# Mutational analysis of a minibinder against a DUF6593 domain-containing protein

The surface covered by the starting minibinder lies on a DUF6593 domain-containing protein from Herpotrichiellaceae. It combines a hydrophobic loop, a neighbouring stretch of aromatic and basic residues, and one face of a helix near the C-terminus. All structures and outcomes below were computed, with each effect judged from a predicted interface and none measured.

Target sequence: MKSLFKRHQEKEVSGSDLVHDEDETWNGTETEQSFQSDITGQTPESRIVHVQYQDYWNQHTTIRLLDTDQTTVMYTVEARYRKPQMTIRSNASNAEVATVDFHVLTTRIDMRLHGQPLSLDSSGLLKTHYSYASQELHGEKMTWRPRKKIDDLNMVLLDGQGLAMARYKPNYKGLKRGGTLELLSPCWRSDAVLEEVIVMFLAVMHYKECLRMNAAIASGTA

Starting binder sequence: NKFLEAAKELFPEIWEALAEAIEEALEAEGLGDITVEEVLSTEPLDYNINMLILVLARAAANGGEFSEEDEAFILEVKEDFEAGKKELEEKAKQ

The predicted pose of the binder on its target:
Amino acid sequence: MKSLFKRHQEKEVSGSDLVHDEDETWNGTETEQSFQSDITGQTPESRIVHVQYQDYWNQHTTIRLLDTDQTTVMYTVEARYRKPQMTIRSNASNAEVATVDFHVLTTRIDMRLHGQPLSLDSSGLLKTHYSYASQELHGEKMTWRPRKKIDDLNMVLLDGQGLAMARYKPNYKGLKRGGTLELLSPCWRSDAVLEEVIVMFLAVMHYKECLRMNAAIASGTA
Amino acid sequence: NKFLEAAKELFPEIWEALAEAIEEALEAEGLGDITVEEVLSTEPLDYNINMLILVLARAAANGGEFSEEDEAFILEVKEDFEAGKKELEEKAKQ
Repeated sequence: MKSLFKRHQEKEVSGSDLVHDEDETWNGTETEQSFQSDITGQTPESRIVHVQYQDYWNQHTTIRLLDTDQTTVMYTVEARYRKPQMTIRSNASNAEVATVDFHVLTTRIDMRLHGQPLSLDSSGLLKTHYSYASQELHGEKMTWRPRKKIDDLNMVLLDGQGLAMARYKPNYKGLKRGGTLELLSPCWRSDAVLEEVIVMFLAVMHYKECLRMNAAIASGTA
Repeated sequence: NKFLEAAKELFPEIWEALAEAIEEALEAEGLGDITVEEVLSTEPLDYNINMLILVLARAAANGGEFSEEDEAFILEVKEDFEAGKKELEEKAKQ
């Protein structure tokens, strides 16, 4: 098989890399690249954290984000139907760091992160992509998008150059709702970047989880 | 689909306002040949509509009564619905 990933070594940081906008194809195999060919003694570091919904009932639920040990709680979310519809607390600071509100006729997700307003906007006819301007990355456009058309919760975070920063894999086989969030090395630039990624992830993930539940009811498979 | 039909029967005024807003949005996007029922049947309802359907079902199970908290939620949804409708109307004028 001809390797489609021979270009990874030429992916130096430059503005011209942004011309790869057909990167909607997550498996644009020509760029899977940098991990396999010439990195000797250097591998991308990633950290896997775990999402656990604590309750079955969706009108008020607690969500925990657990560190790699699956016991240390990094963030706790109280999700409810009254505004603010999500309240996100950092366990490290023991403080509320974000709130999230959803809307009726629009798919815009409105947030406050440390008091600063942020919004995620959906795009495309199916409105499956959610983008925001990162405060911690100086306005860089960040996009959560599905990795596959039929599995909206299985998603990847792309930076402004179309490079992956995080991946979420839902666990449909467990007794509790949840999944694993893989945080790639760009997220670890600072605690503030990491927190922003996590907070935006939690908002998109919960919103999509609620939409998925409604779709199951509509199909009669609840 | 079952929840959607129940919501239409119990609270037709909310359904009418939602359907009208969806119809206007479809026309504004050049999709006027798609019916409101196709949208509601094939696309996921948003989070607040899903919760509204649950609140309506709870009231139906409890003899038509809403708790004080559920009534407040309904008002929040209506206010957000009106704001969204105005937003879509202004977007369509551009």

The 94-residue binder initially made most of its contacts through helices 3 and 4. These covered the target's F102–R108 loop, its Y81–Q85 stretch, Q59, and the helix bearing C210 and N214. Each candidate was built from and compared with the reference, the highest-ranking design at that point. All mutations were in the binder.

## 1. L54N/L88W

Binder L54, in helix 3, grazed target Q59, while L88, in helix 4, rested against target L105. The candidate ranked worse, and the starting design remained the reference. No reliable binding arrangement was predicted. Asparagine may have removed useful hydrophobic surface, or tryptophan may have crowded the target loop.

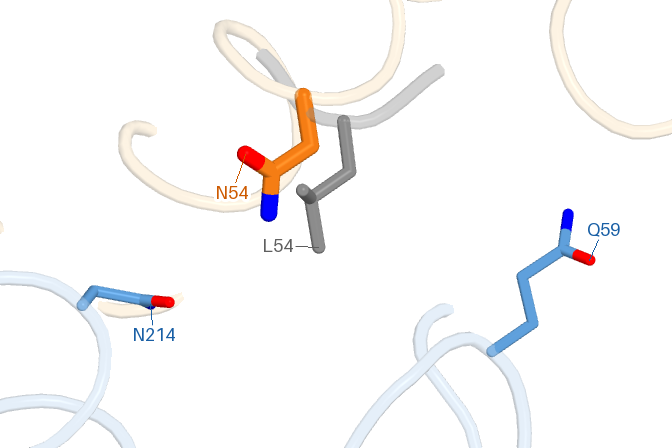
L54N beside target Q59 and N214, with the old side chain gray, the new one orange and target residues blue. Throughout, dashed lines are the polar contacts of just the one model drawn; some don't hold up in repeat predictions, and the text doesn't count them.

## 2. N48Y/A92Q

N48, in helix 3, hydrogen-bonded to target Q85 and the backbone of F102 and H103, and touched V104. A92, in helix 4, had no lasting target contact. The modelled interaction became stronger, and this candidate became the reference.

Y48 kept the bond to F102 and lay against H103 and V104, while Q92 stayed clear of the target. The binder moved, bringing its P44 onto target T107 and drawing its Y47 away from target F102 and Y207. An aromatic ring plausibly covered the loop better than a small amide, although the mutations were not separated.

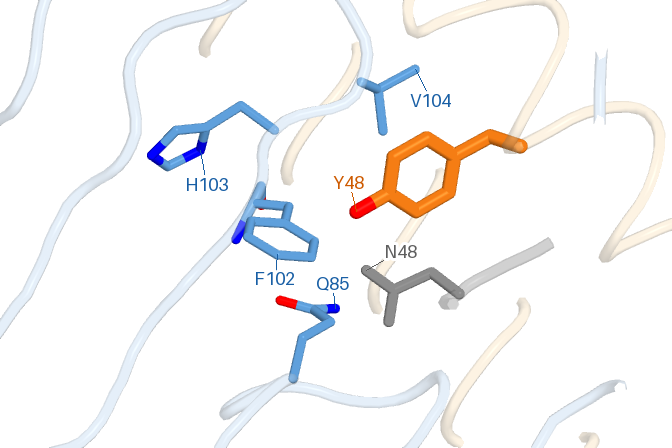
N48Y with target Q85, F102, H103 and V104, the old binder superimposed on the new pose.

## 3. A28I/E76L

A28, in helix 1, lay outside the interface. E76, in helix 4, lay along target R82 and K83 and hydrogen-bonded to the K83 backbone. This pair ranked far worse and was discarded. The complex could not be modelled with confidence. Leucine can neither form that bond nor complement the basic patch, though the larger isoleucine might also have disturbed the fold.

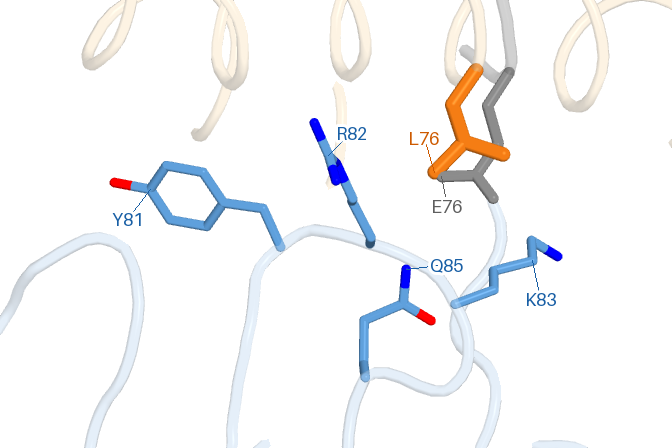
E76L with target Y81, R82, K83 and Q85.

## 4. A25M/F73S

A25, in helix 1, had no persistent target partner, whereas F73, in helix 4, sat against target Y81 and R82. The ranking fell sharply, leaving the reference unchanged. The prediction gave no dependable placement for the binder. Serine lacks the broad face that a ring offers to tyrosine and arginine, a likely cost, but A25M may have contributed.

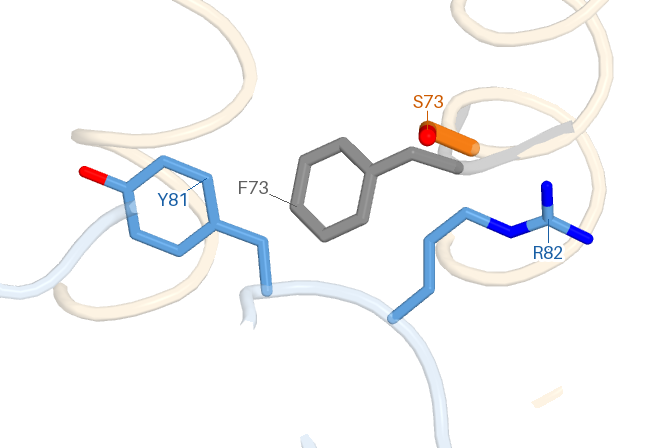
F73S with target Y81 and R82.

## 5. L45E/E76Y

L45, in helix 3, shared a backbone hydrogen bond with target V104, and E76 adjoined target R82 and K83. The modelled interaction was much weaker, and neither mutation was kept. The binder's position was again uncertain. Glutamate would have placed a charge beside a hydrophobic loop, while tyrosine, like leucine before it, removed the acid facing the basic patch. Either could have been costly.

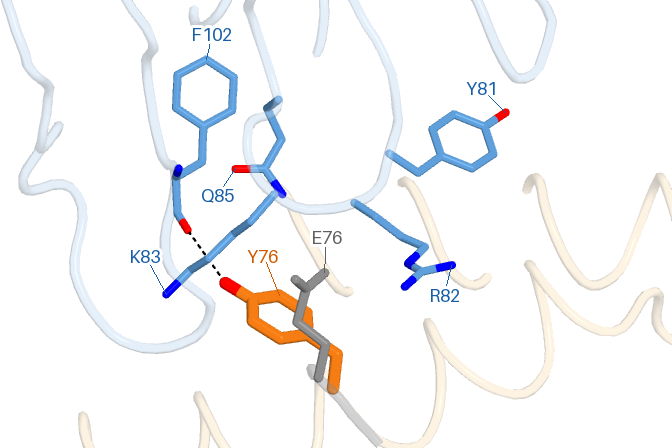
E76Y with target Y81, R82, K83, Q85 and F102.

## 6. A17Y/G84I

A17, in helix 1, was away from the target, and G84, in helix 4, only brushed target L105. The candidate ranked far below the reference and was dropped. Y17 found no partner, and I84 made only marginal contact with V104 and L105. The binder shifted, losing the hydrogen bond from its R58 to target Q59 and the contact of its P44 with T107. A branched side chain may not have fitted where glycine had let the helix approach the loop.

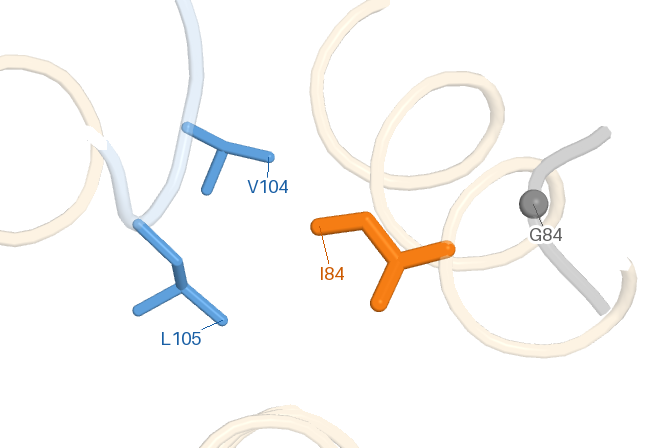
G84I with target V104 and L105, the old binder overlaid on the new pose.

## 7. S41V/I53K

Neither S41, in helix 2, nor I53, in helix 3, contacted the target consistently. Together the mutations strengthened the modelled interaction, and both were carried forward. V41 lightly touched target L105, K53 remained free of the target, and a change in orientation settled binder R58 against Q59. Valine suits a hydrophobic neighbour, but such small changes in contact did not fully explain the gain.

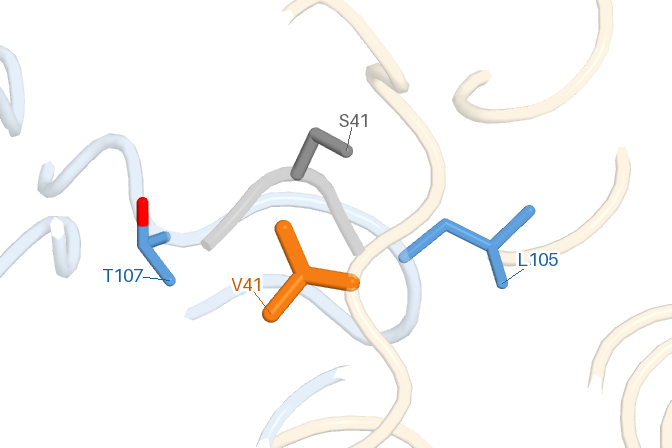
S41V with target L105 and T107, the old binder superimposed on the new pose.

## 8. Y48F/D70E

Y48 covered target H103 and V104, and D70, in helix 4, hydrogen-bonded to target Y81. Although both mutations were conservative, the candidate ranked worse and was set aside. F48 retained the loop contacts and added F102, but E70 lost the hydrogen bond. As the binder moved, its E69 also left Y81. The longer acid probably fitted this site poorly, though a role for the missing tyrosine hydroxyl could not be excluded.

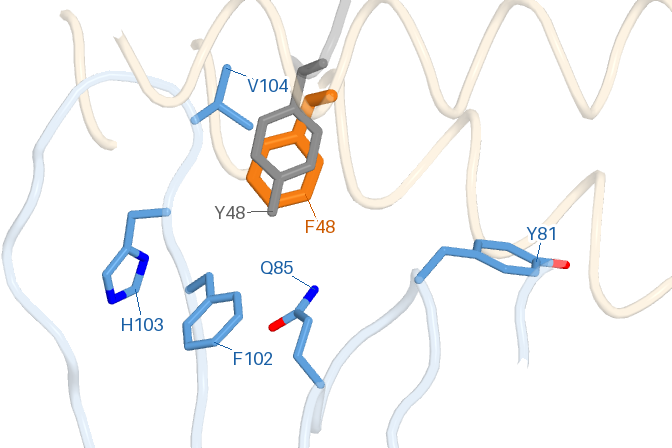
Y48F with target Y81, Q85, F102, H103 and V104.

## 9. D46P/M51N

Both positions lay in helix 3, where D46 skimmed target N214 and M51 leaned on target Y81. A stronger modelled interaction made this candidate the new reference.

P46 sat against N214 and A218 of the target helix, and N51 hydrogen-bonded to Q59. The binder repositioned, so that its I34, L40 and V41 met target L126, S219 and R212, respectively, while the L45 backbone bond and a salt bridge from E69 to target R82 were lost. Proline offers a compact nonpolar surface and is well tolerated near the start of a helix, and asparagine can pair with a glutamine amide. Either or both may have helped.

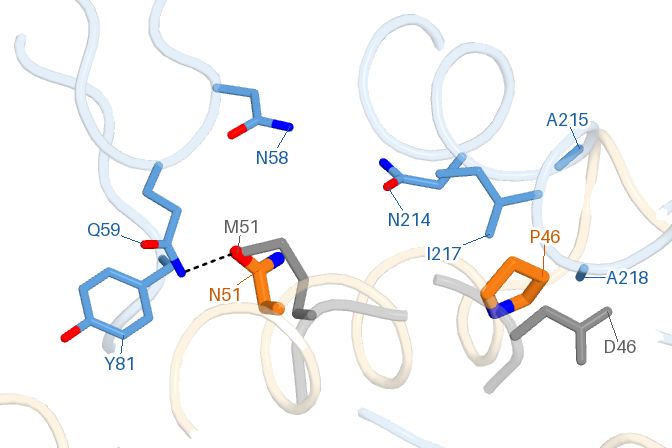
D46P/M51N with target residues including Q59, Y81, N214 and A218.

## 10. I34Y/V55H

I34, in a binder loop, rested on target L126, and V55, in helix 3, lay at the fringe of Q59 and Y81. The result ranked far worse, so the reference stood. No trustworthy complex emerged. Both mutations replaced compact aliphatic side chains with larger, more polar rings, which these sites may not have accommodated.

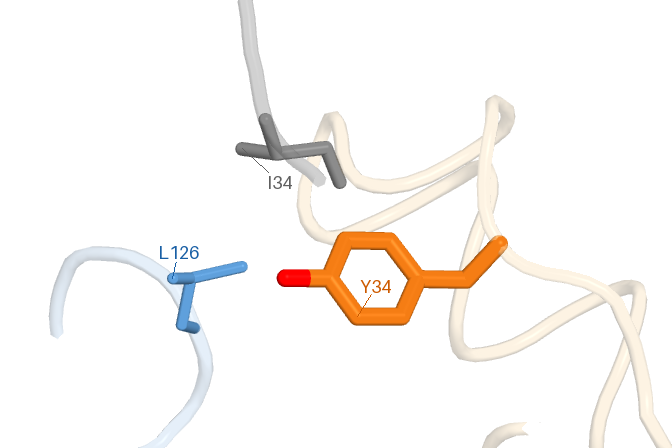
I34Y with target L126, the variant overlaid on the earlier design's pose.

## 11. G30D/L31A

G30 and L31, late in helix 1, had no regular contact with the target. This candidate ranked better and replaced the reference. Neither new residue reached the target, but binder I34 gained contact with L125, and E69 recovered its salt bridge with R82. The benefit was presumably indirect, perhaps through an adjustment of the loop carrying I34.

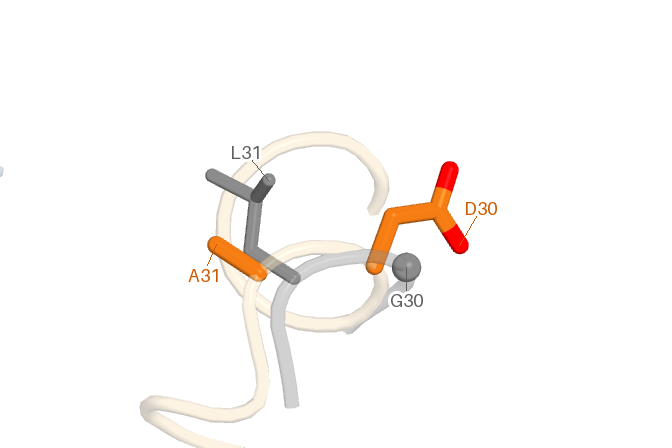
G30D/L31A, with no target residue close enough to be drawn.

## 12. E24A/F73W

E24, in helix 1, touched target K6 and hydrogen-bonded to its backbone, while F73 faced Y81 and R82. The ranking was essentially unchanged, and the reference was retained. A24 touched F5 instead. W73 kept both ring contacts and added a hydrogen bond to the Y81 backbone, but the E69 salt bridge disappeared. Gains and losses may have cancelled.

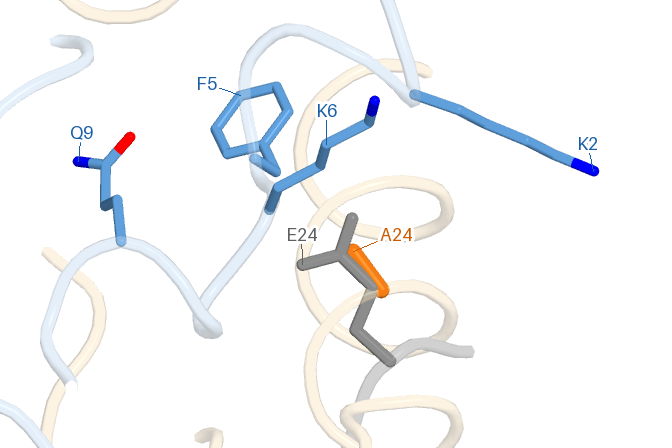
E24A with target K2, F5, K6 and Q9.

## 13. E43N/F73W

E43, in the loop before helix 3, just reached target L211, and F73 lay on Y81 and R82. The modelled interaction stayed about level, so the mutations were not adopted. Despite some movement of the binder, N43 remained peripheral, and W73 again bonded to the Y81 backbone. Tryptophan thus appeared tolerated, without offering a clear advantage.

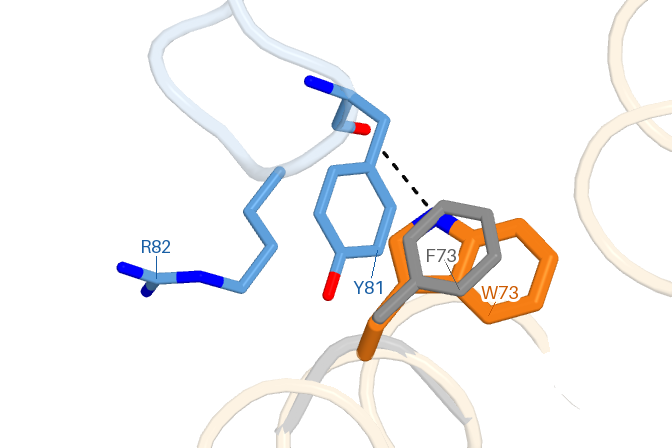
F73W with target Y81 and R82.

## 14. F73W/L75K

Here the mutation of F73, the partner of target Y81 and R82, was joined by one at L75, a helix 4 residue outside the interface. The modelled interaction weakened, and the candidate was rejected. W73 behaved as before and K75 engaged no target residue, but binder I34 lost target L125. Because F73W had appeared in two neutral candidates, L75K was the likelier cause, possibly by disturbing the binder's internal packing.

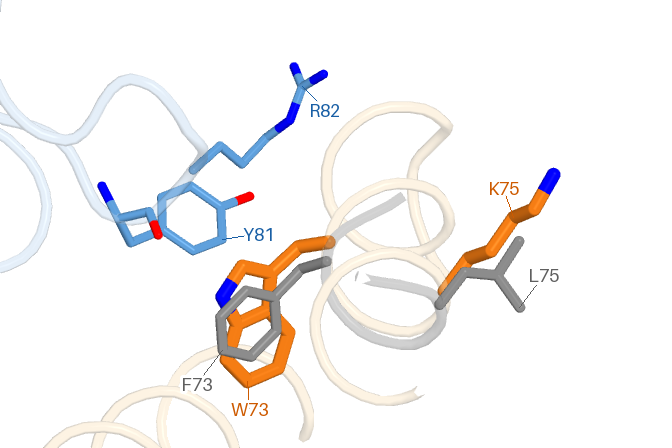
F73W/L75K with target Y81 and R82.

## 15. L40W/A72F

L40, in helix 2, made glancing contact with target L211, A215 and S219, as did A72, in helix 4, with R82. The pair ranked below the reference and was not retained. W40 pressed against A215 and A218, and F72 against R82. However, binder T42 lost its hydrogen bond to the target L126 backbone, P44 left T107, and P46 left A218. The added bulk seemed to displace existing contacts.

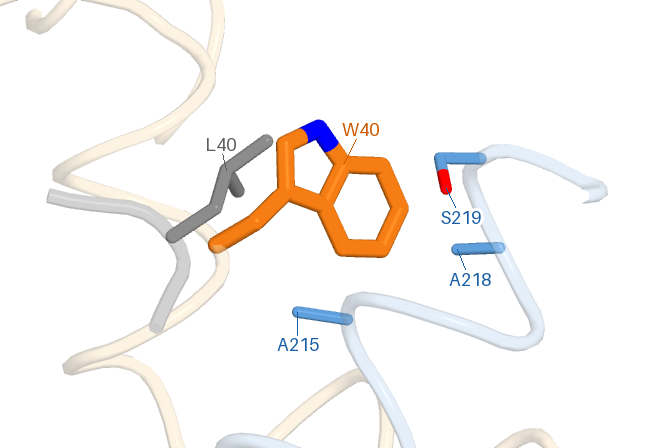
L40W with target A215, A218 and S219.

## 16. E24T/E38W

E24 was bonded to the target K6 backbone, and E38, in helix 2, lay against target L126. This candidate had a weaker modelled interaction, and the reference was kept. T24 no longer held the target, W38 reached T128 and D152 instead of L126, and the T42 bond to L126 was lost. Since alanine at position 24 had been tolerated alongside F73W, disruption around L126 was the more plausible explanation, although threonine is also less favorable in helices.

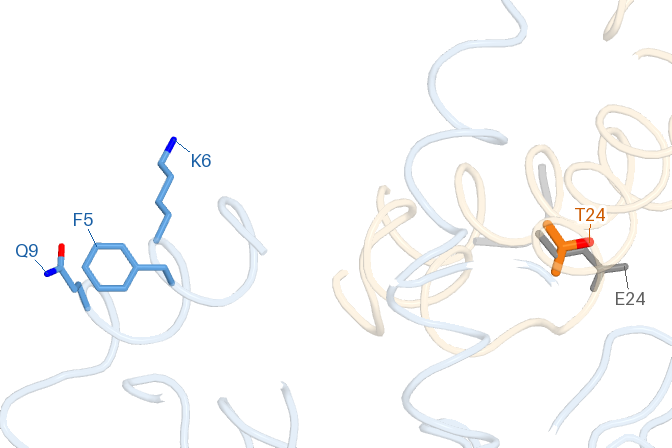
E24T with target F5, K6 and Q9.

## The final design and the target's preferences

Candidate 11 was the best design overall, carrying G30D/L31A/S41V/D46P/N48Y/M51N/I53K/A92Q. It ranked far better than the starting design, and its interface was predicted with confidence.

Final binder sequence: NKFLEAAKELFPEIWEALAEAIEEALEAEDAGDITVEEVLVTEPLPYYINNLKLVLARAAANGGEFSEEDEAFILEVKEDFEAGKKELEEKQKQ

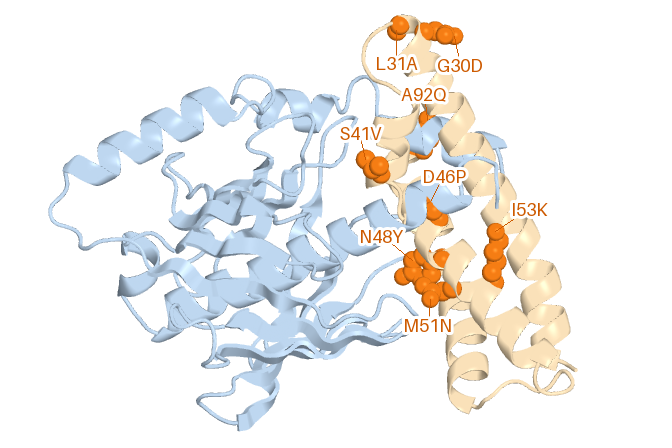
The final complex, with the target pale blue, the binder pale orange and side chains differing from the start shown as orange spheres.

The predictions favored covering the target's F102–T107 loop with nonpolar and aromatic side chains, supplied by binder P44, L45, Y47, Y48 and F81. Target Y81, R82 and K83 suited a ring at binder position 73, phenylalanine or tryptophan, surrounded by the acids E69, D70, E76 and D80. Binder N51 and R58 provided hydrogen bonds to target Q59. Compact V41 and P46 fitted the target's C-terminal helix, where N50 bonded to N214, while binder I34, E38 and T42 held target L126.

The predictions disfavored candidates that removed the acid at binder position 76 or the ring at 73, lengthened D70, introduced charge at 45 or 75, or added bulk at 34, 38, 40 or 84. Because every mutation was tested with a partner, these individual preferences remain inferences. Overall, the modelled interface favored close-fitting side chains that preserved neighbouring hydrogen bonds over large ones that added contact at their expense.